Target, NrdH-redoxin from Bacillota: MAHKVEVYVQPGCADCRQAEEFLRELGIPFESYDVTADPEAYDRLVNRYESRVTATVVIDGQVFRGFGRNREAIARALQD

Starting antibody Fv, heavy and light variable domains: VH: DVQLKQSGPGLVQPSQSLSITCTVSGFSLTDYDVHWVRQSPGKGLEWLGVIDLYGETYYNAAFISRLTISKDNSKSQVFFKMNSLQANDTGIYYCGREDYVDLEAYWGQGTSVTVSS VL: DIQMTQTTSSLSASLGDRVTISCRASQDILDFLNWYQQKPDGTVKLLIYYADDLISGVPSRFSGSGSGTDYSLTISNLEQEDIATYFCQQGFGYPYTFGGGTKLEIK

Modelled complex:
């Protein structure tokens, strides 16, 4: 099953690095958005997804605020 | 209930080391970063460093040569060690956990440190 | 490093007043701005995350505003328990940095 996966990140964020590595290791395609450089991505994070946290992972519209503490839930969502 | 409890000596001789243990309850150290901040007379609040949920550390450059932060996830303990204390290191030292998702913040009771001349 | 400036170091006001404390960052910090309260007894408490998000349990008379490089903390209907020093802190990037503080006194 192909998923639409977005990751919202910022420079120097260990959780962001871990999220991207996790997805790469699983071979999951994803879009990565640097919220400090991309005003439209920042707006989506805050206003569409109601998050102020990096990493935020969005899978088919389901929002996970933080990667490390949601790792198991994210893995389950990708198995669907 | 989330709590952070600090232990460690309050009086330190010049050139000696400060060690503080922050024991946490109500959350896992694998889920949250723990920050260290101090308040000193004349300098206000200073961020000293952080250990993140993955165990990576980041330090204020002014302290990086003499500060080590570590943790033991299984014991729910975060360790703060600062070497070569001087009089201007006198202050109150705090460990803290913030949660931007639930808009919560929790801090230890503080460790009052006096470096006698 | 990102410098945080609070040009007002102390401020006197009367009970019931509306008080505004200012903070300026040396660069755009994209609303990654927190406000801390330090009571005279040394107790430190986070009031505001992310420029304008109130922490659970903080009275609604506290509010935050601003964007880019300029931020403010407002206390409406000032109460005796609000005697404290207020610090802004940027959380945009490490090392995190604090402003110099604004000491609030009640006359």
């Amino acid at each position: 099953m192909a998923h639409k996966v977005e990751v919202y990140v910022q420079p120097g964020c260990a959780d962001c690095r871990q999220a991207e590595e996790f997805l790469r290791e699983l071979g999951i395609p994803f879009e990565s958005y640097d919220v400090t450089a991309d005003p439209e991505a920042y707006d989506r994070l805050v206003n569409r997804y109601e998050s102020r946290v990096t990493a935020t992972v969005v899978i088919d519209g389901q929002v996970f605020r933080g990667f490390g503490r949601n790792r198991e839930a994210i893995a389950r969502a990708l198995q669907d | 209930d989330v709590q952070l409890k600090q232990s460690g000596p309050g009086l330190v001789q010049p050139s000696q080391s400060l060690s503080i243990t922050c024991t946490v309850s109500g959350f896992s150290l694998t889920d949250y970063d723990v920050h260290w901040v101090r308040q000193s007379p004349g300098k206000g609040l200073e961020w000293l460093g952080v250990i993140d949920l993955y165990g990576e550390t980041y330090y204020n450059a002014a302290f990086i040569s003499r500060l080590t932060i570590s943790k033991d996830n299984s014991k729910s303990q975060v360790f703060f060690k600062m070497n070569s204390l001087q009089a201007n290191d006198t202050g109150i030292y705090y460990c803290g956990r913030e949660d931007y998702v639930d808009l919560e913040a929790y801090w230890g009771q503080g460790t009052s440190v006096t470096v006698s001349s | 490093d990102i410098q945080m400036t609070q040009t007002t170091s102390s401020l006197s006001a009367s009970l019931g007043d509306r008080v505004t404390i200012s903070c300026r960052a040396s660069q755009d910090i994209l609303d990654f701005l927190n406000w801390y309260q330090q009571k005279p007894d040394g107790t430190v408490k986070l009031l505001i995350y992310y420029a304008d998000d109130l922490i659970s349990g903080v009275p609604s008379r506290f509010s935050g505003s601003g964007s880019g490089t300029d931020y403010s903390l407002t206390i409406s209907n000032l109460e005796q328990e609000d005697i404290a020093t207020y610090f802004c802190q940027q959380g945009f990037g490490y090392p995190y940095t604090f402003g110099g503080g604004t000491k609030l006194e009640i006359k």

The site took in the target's Q10–C13 loop, the helix carrying A14, D15, R17 and Q18, a patch around T36 and Y42, and the loops holding R52 and R69. At the start, the heavy chain faced that helix and target R69, while the light chain covered target Q10, T36, Y42 and R52. Numbering runs sequentially along each chain and follows no antibody scheme.

Every structure and binding outcome here came from computation, and none was measured. Each trial was compared with the parent, meaning the best design up to that point.

Trial 1 was light Y50→F, in CDR-L2, and it seemed to help predicted binding. The tyrosine had rested against target R52 alone, whereas the phenylalanine also reached target Y42 and V46. Dropping the hydroxyl probably let the ring settle against this greasier patch without burying a polar group. Elsewhere, heavy V101 picked up target V53 and light F32 picked up target Q10. This variant became the parent.

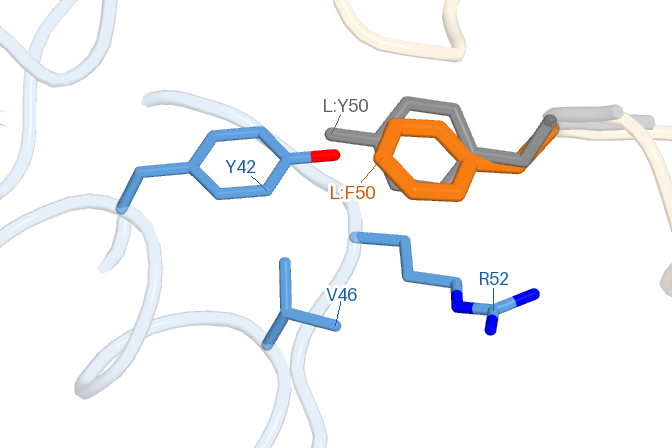
Light Y50→F beside target Y42, V46 and R52, with the old side chain gray, the new one orange and target residues blue. The close-ups each come from a single predicted structure, whose polar contacts are dashed; the description keeps to bonds found in a majority of the models.

Trial 2 paired heavy D31→S with heavy Y58→M. All told, the variant was predicted to bind more strongly. In CDR-H1, D31 had only grazed target R69, and the serine held no lasting contact. In CDR-H2, Y58 had lain against target A14, while the methionine lay against G12, as light Y94 now did too. A flexible side chain may suit that tight loop, but neither edit could be credited separately. Both were carried forward.

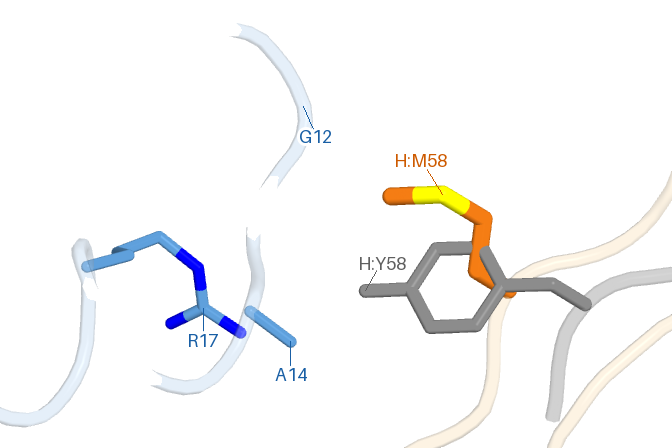
Heavy Y58→M with target G12, A14 and R17.

Trial 3 was heavy E56→Y, in CDR-H2, and the prediction was essentially no effect on binding. The glutamate had formed a salt bridge with target R17 and a hydrogen bond with Q18, and the tyrosine merely brushed Q18. Those polar contacts were apparently worth little overall, perhaps because water competes well for them. The parent stayed.

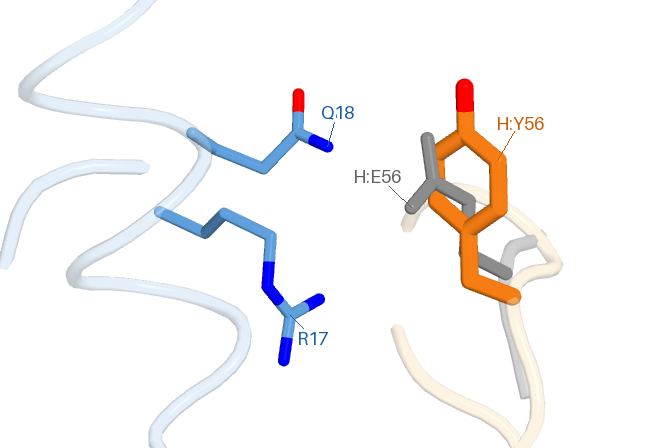
Heavy E56→Y with target R17 and Q18.

Trial 4 combined heavy D33→Q, heavy L53→G and light Y94→I, and the computed result was tighter binding. Heavy D33 had made no stable contact, and the glutamine just reached target A14 and D15. Heavy L53 had leaned on target G68, whereas the glycine hydrogen-bonded through its backbone to Q18. Light I94, in CDR-L3, sat on target G12 as the tyrosine had.

The neighbors shifted as well. Heavy D52 gained a salt bridge with target R17 and contact with Q18, and heavy Y54 traded target F67 for R71, while light D31 lost its hydrogen bond to target Y42 and light F50 left V46. Glycine may have let CDR-H2 reseat along the helix, though no variant isolated it. All three edits went into the new parent.

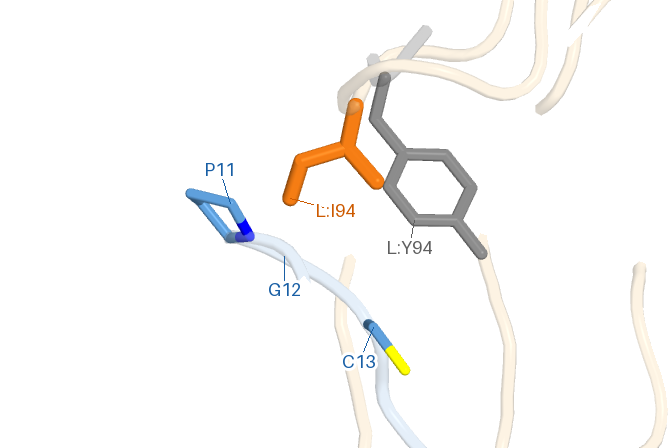
Light Y94→I with target P11, G12 and C13.

Trial 5 was heavy Y32→F with heavy T57→D, and in the model it performed on par with the parent. Either ring at heavy 32 lay against target R69, so the hydroxyl looked dispensable. Heavy 57 bonded to target R17 through its backbone both before and after, and the added negative charge found no salt bridge. Neither edit was kept.

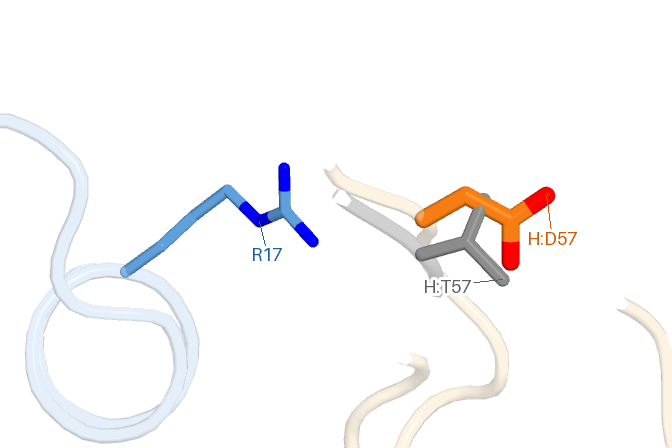
Heavy T57→D with target R17.

Trial 6 was light D52→S with light F92→S, which seemed to hurt predicted binding badly. Serine at light 52 gave up the aspartate's salt bridge to target R52. Serine at light 92 preserved the backbone hydrogen bond to target Q10 but lost the ring's packing against T36. Either loss could have contributed, and new contacts from light Y49 and Y96 evidently did not compensate. The pair was dropped.

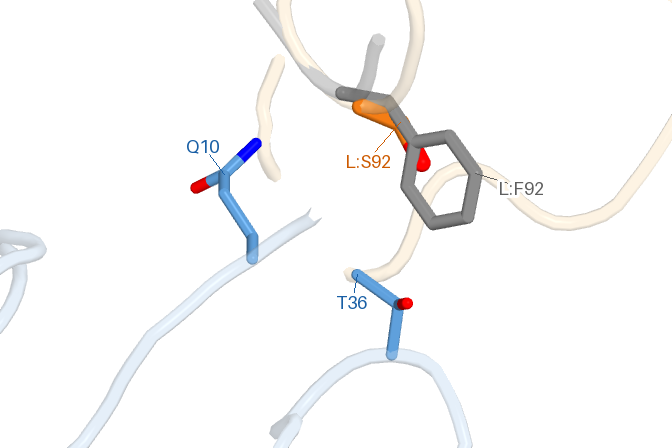
Light F92→S with target Q10 and T36.

Trial 7 put heavy V101→I together with light F92→L. On balance, this variant was predicted to bind more weakly. Isoleucine in CDR-H3 touched the same target V53, R65 and R69 as valine, and leucine retained the contacts with target Q10 and T36. Heavy E56 lost its bridge to target R17, but trial 3 had tolerated that. The contacts therefore did not explain the decline, though a subtler mismatch of shape is possible. The parent was unchanged.

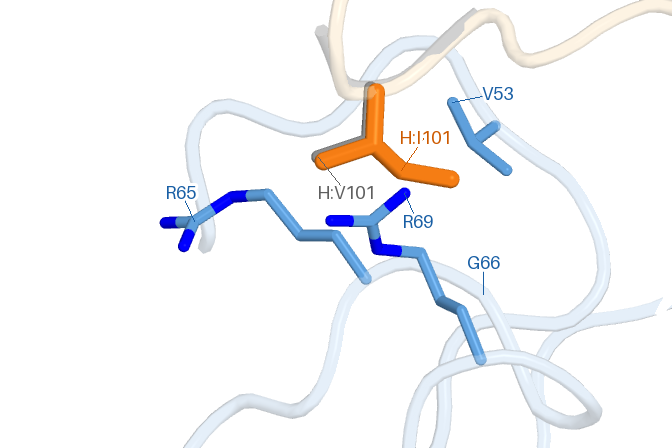
Heavy V101→I with target V53, R65, G66 and R69.

Trial 8 was heavy V101→Y with light Y96→H, and the predicted verdict was reduced binding. The tyrosine at heavy 101 still met target R65 and R69 but no longer met V53, suggesting that a large ring could not nestle where valine had. Light Y96 had skimmed target G12 and C13, and histidine lost even that. The blame could not be divided, and both edits were discarded.

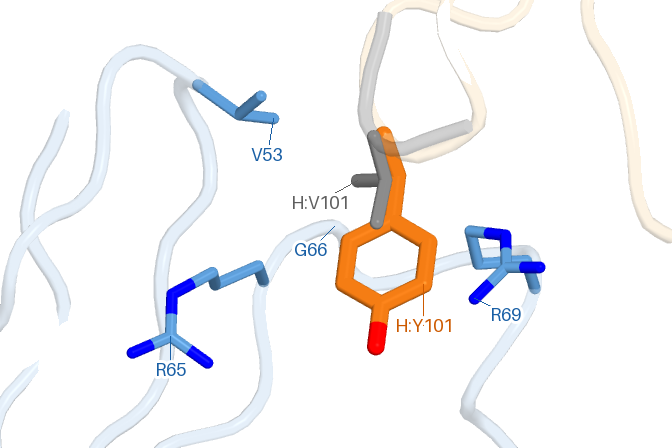
Heavy V101→Y with target V53, R65, G66 and R69.

Trial 9 was heavy Q33→D with heavy M58→Y, restoring two starting residues. Computed binding was about unaltered. The aspartate sat close to target D15, a like charge, while the tyrosine covered target G12, C13, A14 and R17 just as methionine did in this parent. Unless the two effects cancelled, neither Q33 nor M58 was essential in this background, which hints that their companion edits mattered more. The parent kept both.

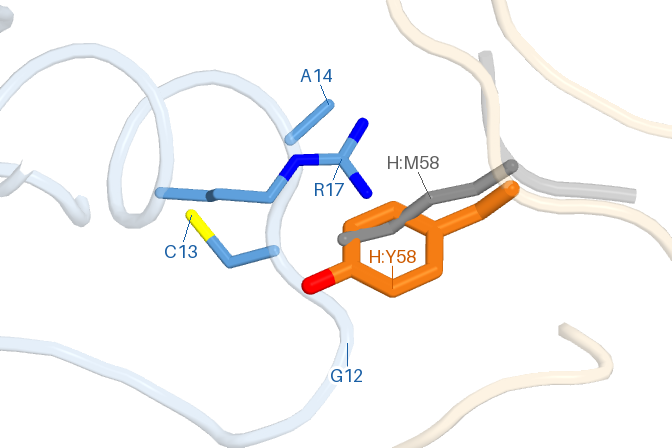
Heavy M58→Y with target G12, C13, A14 and R17.

Trial 10 repeated heavy Q33→D and heavy M58→Y and added heavy Y54→G. Against the target, it was predicted to do about as well as the parent. Heavy 33 and 58 behaved as in trial 9. Heavy Y54 had packed against target Q18 and R71, and glycine replaced this with a backbone hydrogen bond to Q18. The ring thus looked expendable, possibly because the new bond made up for it. Nothing was carried forward.

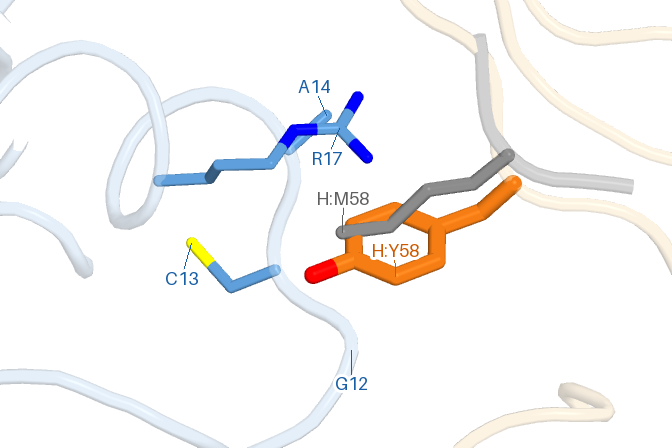
Heavy M58→Y, from the variant that also had heavy Y54→G, with target G12, C13, A14 and R17.

Trial 11 was heavy T30→D, in CDR-H1, and it seemed not to matter for predicted binding. Neither residue held a contact with the target. An extra acid near an arginine-rich surface apparently offered little without a direct partner, and T30 stayed.

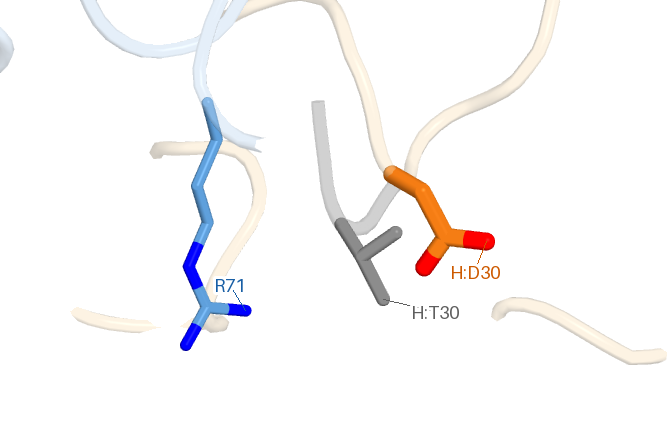
Heavy T30→D with target R71.

Trial 12 made both heavy D52→E and light D52→E. Overall, the variant was expected to bind no differently. The longer heavy side chain left target R17 and Q18 for A14 and D15, hydrogen-bonding to the D15 backbone while sitting near its negative charge. The light glutamate lost the salt bridge to target R52.

Both edits kept the charge yet broke an ion pair, so side-chain length mattered for making these bridges, even though the design tolerated their loss. That points tentatively to light F92→S as the larger problem in trial 6. The parent stood.

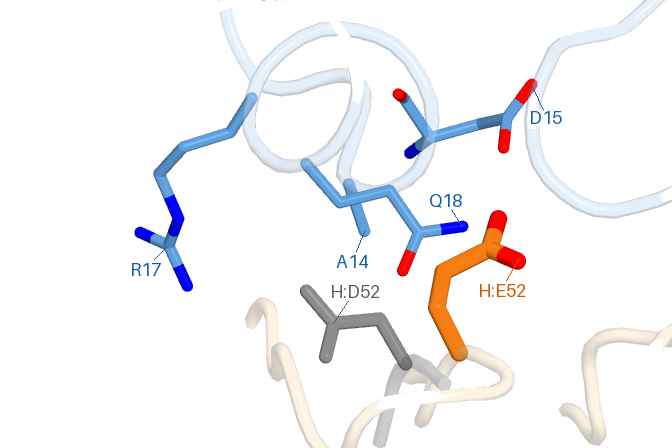
Heavy D52→E with target A14, D15, R17 and Q18.

Trial 13 combined heavy D52→E, light L30→S and light G93→R, and the prediction was no real change in binding. Heavy E52 again missed target R17 and lay near D15. In CDR-L1, L30 had packed against target T36 and Y42 and made a backbone hydrogen bond to Y42, whereas serine hardly reached Y42.

Light G93 had only skirted target P11, but arginine packed against it and hydrogen-bonded to T36. Light D31, F32 and F50 also gained contacts with target Y42, T36 and V46, respectively. Gains and losses may have balanced, and none of the edits was retained.

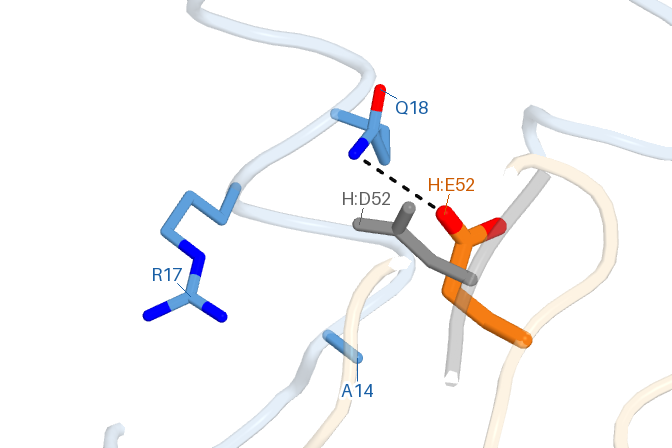
Heavy D52→E with target A14, R17 and Q18.

Trial 14 was heavy E56→D with light Y49→N, and it gave weaker computed binding. The shorter acid lost the bridge to target R17 while remaining near the like-charged E21. Light Y49, a framework residue, had packed along target R52 and hydrogen-bonded to its backbone, and asparagine did neither. Since heavy E56→Y had shed the same bridge without penalty, losing the light tyrosine is the likelier cause. Both edits were set aside.

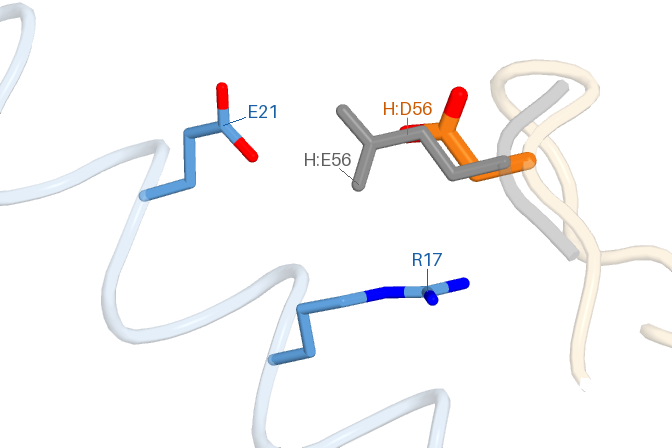
Heavy E56→D with target R17 and E21.

Trial 15 was light L30→A with light F92→Y, and in the model it performed worse than the parent. Alanine held on to target Y42 but lost T36. Tyrosine kept the phenylalanine's contacts with target Q10 and T36 and added a hydrogen bond to the T36 backbone, while heavy E56 lost its bridge to target R17.

Thinner packing around T36 or an awkwardly placed hydroxyl could be responsible. A small residue at light 30 had been tolerated in trial 13, although other contacts filled in there. The parent remained.

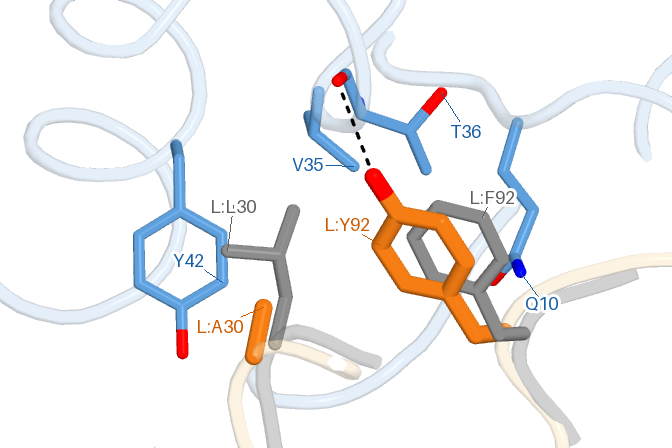
Light F92→Y and light L30→A with target Q10, V35, T36 and Y42.

Trial 16 was light Y96→F, in CDR-L3, and it appeared to make no difference to predicted binding. The tyrosine had lightly touched target G12 and C13, and phenylalanine still grazed G12. The hydroxyl seemed to add little to so marginal a contact. Y96 stayed.

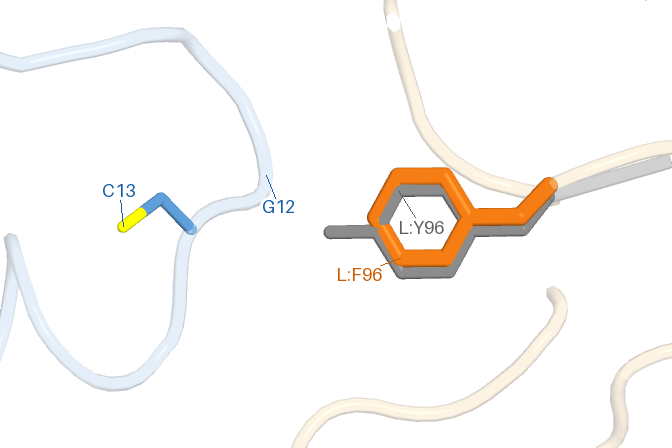
Light Y96→F with target G12 and C13.

Trial 17 brought together heavy S31→W, heavy Y100→K and light I94→L. Taken together, they were predicted to weaken binding. In this parent, heavy S31 made a backbone-to-backbone hydrogen bond with target R69, which tryptophan exchanged for packing against R71. Lysine at heavy 100 only brushed target V53, as the tyrosine had, along with T54. Leucine at light 94 stayed on target G12.

Heavy T57 also lost its bond to target R17, and heavy M58 lost C13. The bulky tryptophan may have displaced the heavy loops, or the lysine may have been unwelcome near the target's arginines. No edit was isolated, and none was kept.

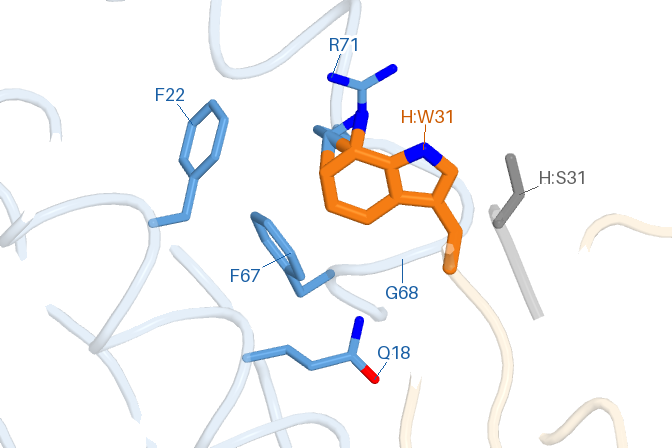
Heavy S31→W with target Q18, F22, F67, G68 and R71.

Trial 18 was light L30→F, and the prediction was sharply reduced binding. The backbone hydrogen bond to target Y42 survived, but the ring lost leucine's packing against both T36 and Y42. Light D31 regained a hydrogen bond to target Y42, evidently without making up the loss. Because serine had also given up packing in trial 13 without such a drop, poor accommodation of the rigid ring probably played a part. The edit was rejected.

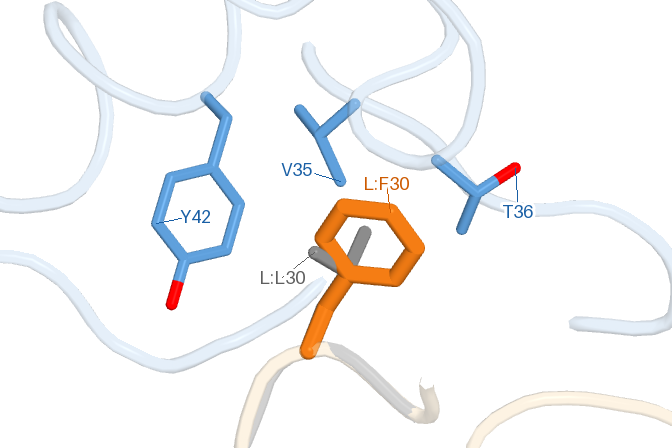
Light L30→F with target V35, T36 and Y42.

The best design overall was the one from trial 4, carrying heavy D31→S, D33→Q, L53→G and Y58→M, plus light Y50→F and Y94→I. It was predicted to bind far better than the start, with a confidently modelled interface.

Final sequence: VH: DVQLKQSGPGLVQPSQSLSITCTVSGFSLTSYQVHWVRQSPGKGLEWLGVIDGYGETMYNAAFISRLTISKDNSKSQVFFKMNSLQANDTGIYYCGREDYVDLEAYWGQGTSVTVSS VL: DIQMTQTTSSLSASLGDRVTISCRASQDILDFLNWYQQKPDGTVKLLIYFADDLISGVPSRFSGSGSGTDYSLTISNLEQEDIATYFCQQGFGIPYTFGGGTKLEIK

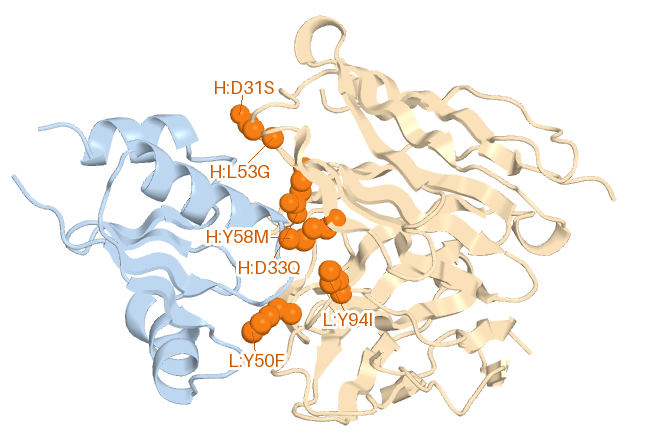
The whole final complex, with the target pale blue, the binder pale orange and side chains that differ from the start as orange spheres.

For this target, the predictions favored well-fitted hydrophobic side chains around its T36, Y42 and R52. The clearest cases were phenylalanine over tyrosine at light 50 and leucine over phenylalanine at light 30. They also favored keeping light F92 against target T36, light Y49 along target R52, and the compact heavy V101 among target V53, R65 and R69, although those positions were changed only alongside others.

On the target's G12–Q18 stretch, the favored design had glycine at heavy 53, isoleucine at light 94 and methionine at heavy 58, where tyrosine also appeared to fit. Acids met the target's arginines: heavy D99 and D102 at R69, light D52 and D53 at R52, and heavy D52 and E56 at R17. The bridges from heavy 52, heavy 56 and light 52 could be lost without a predicted penalty in some variants, while the others were never edited.

The predictions argued most directly against phenylalanine at light 30. With less certainty, they disfavored replacing light F92, shrinking light Y49, enlarging heavy V101, and combining bulk at heavy 31 with positive charge at heavy 100.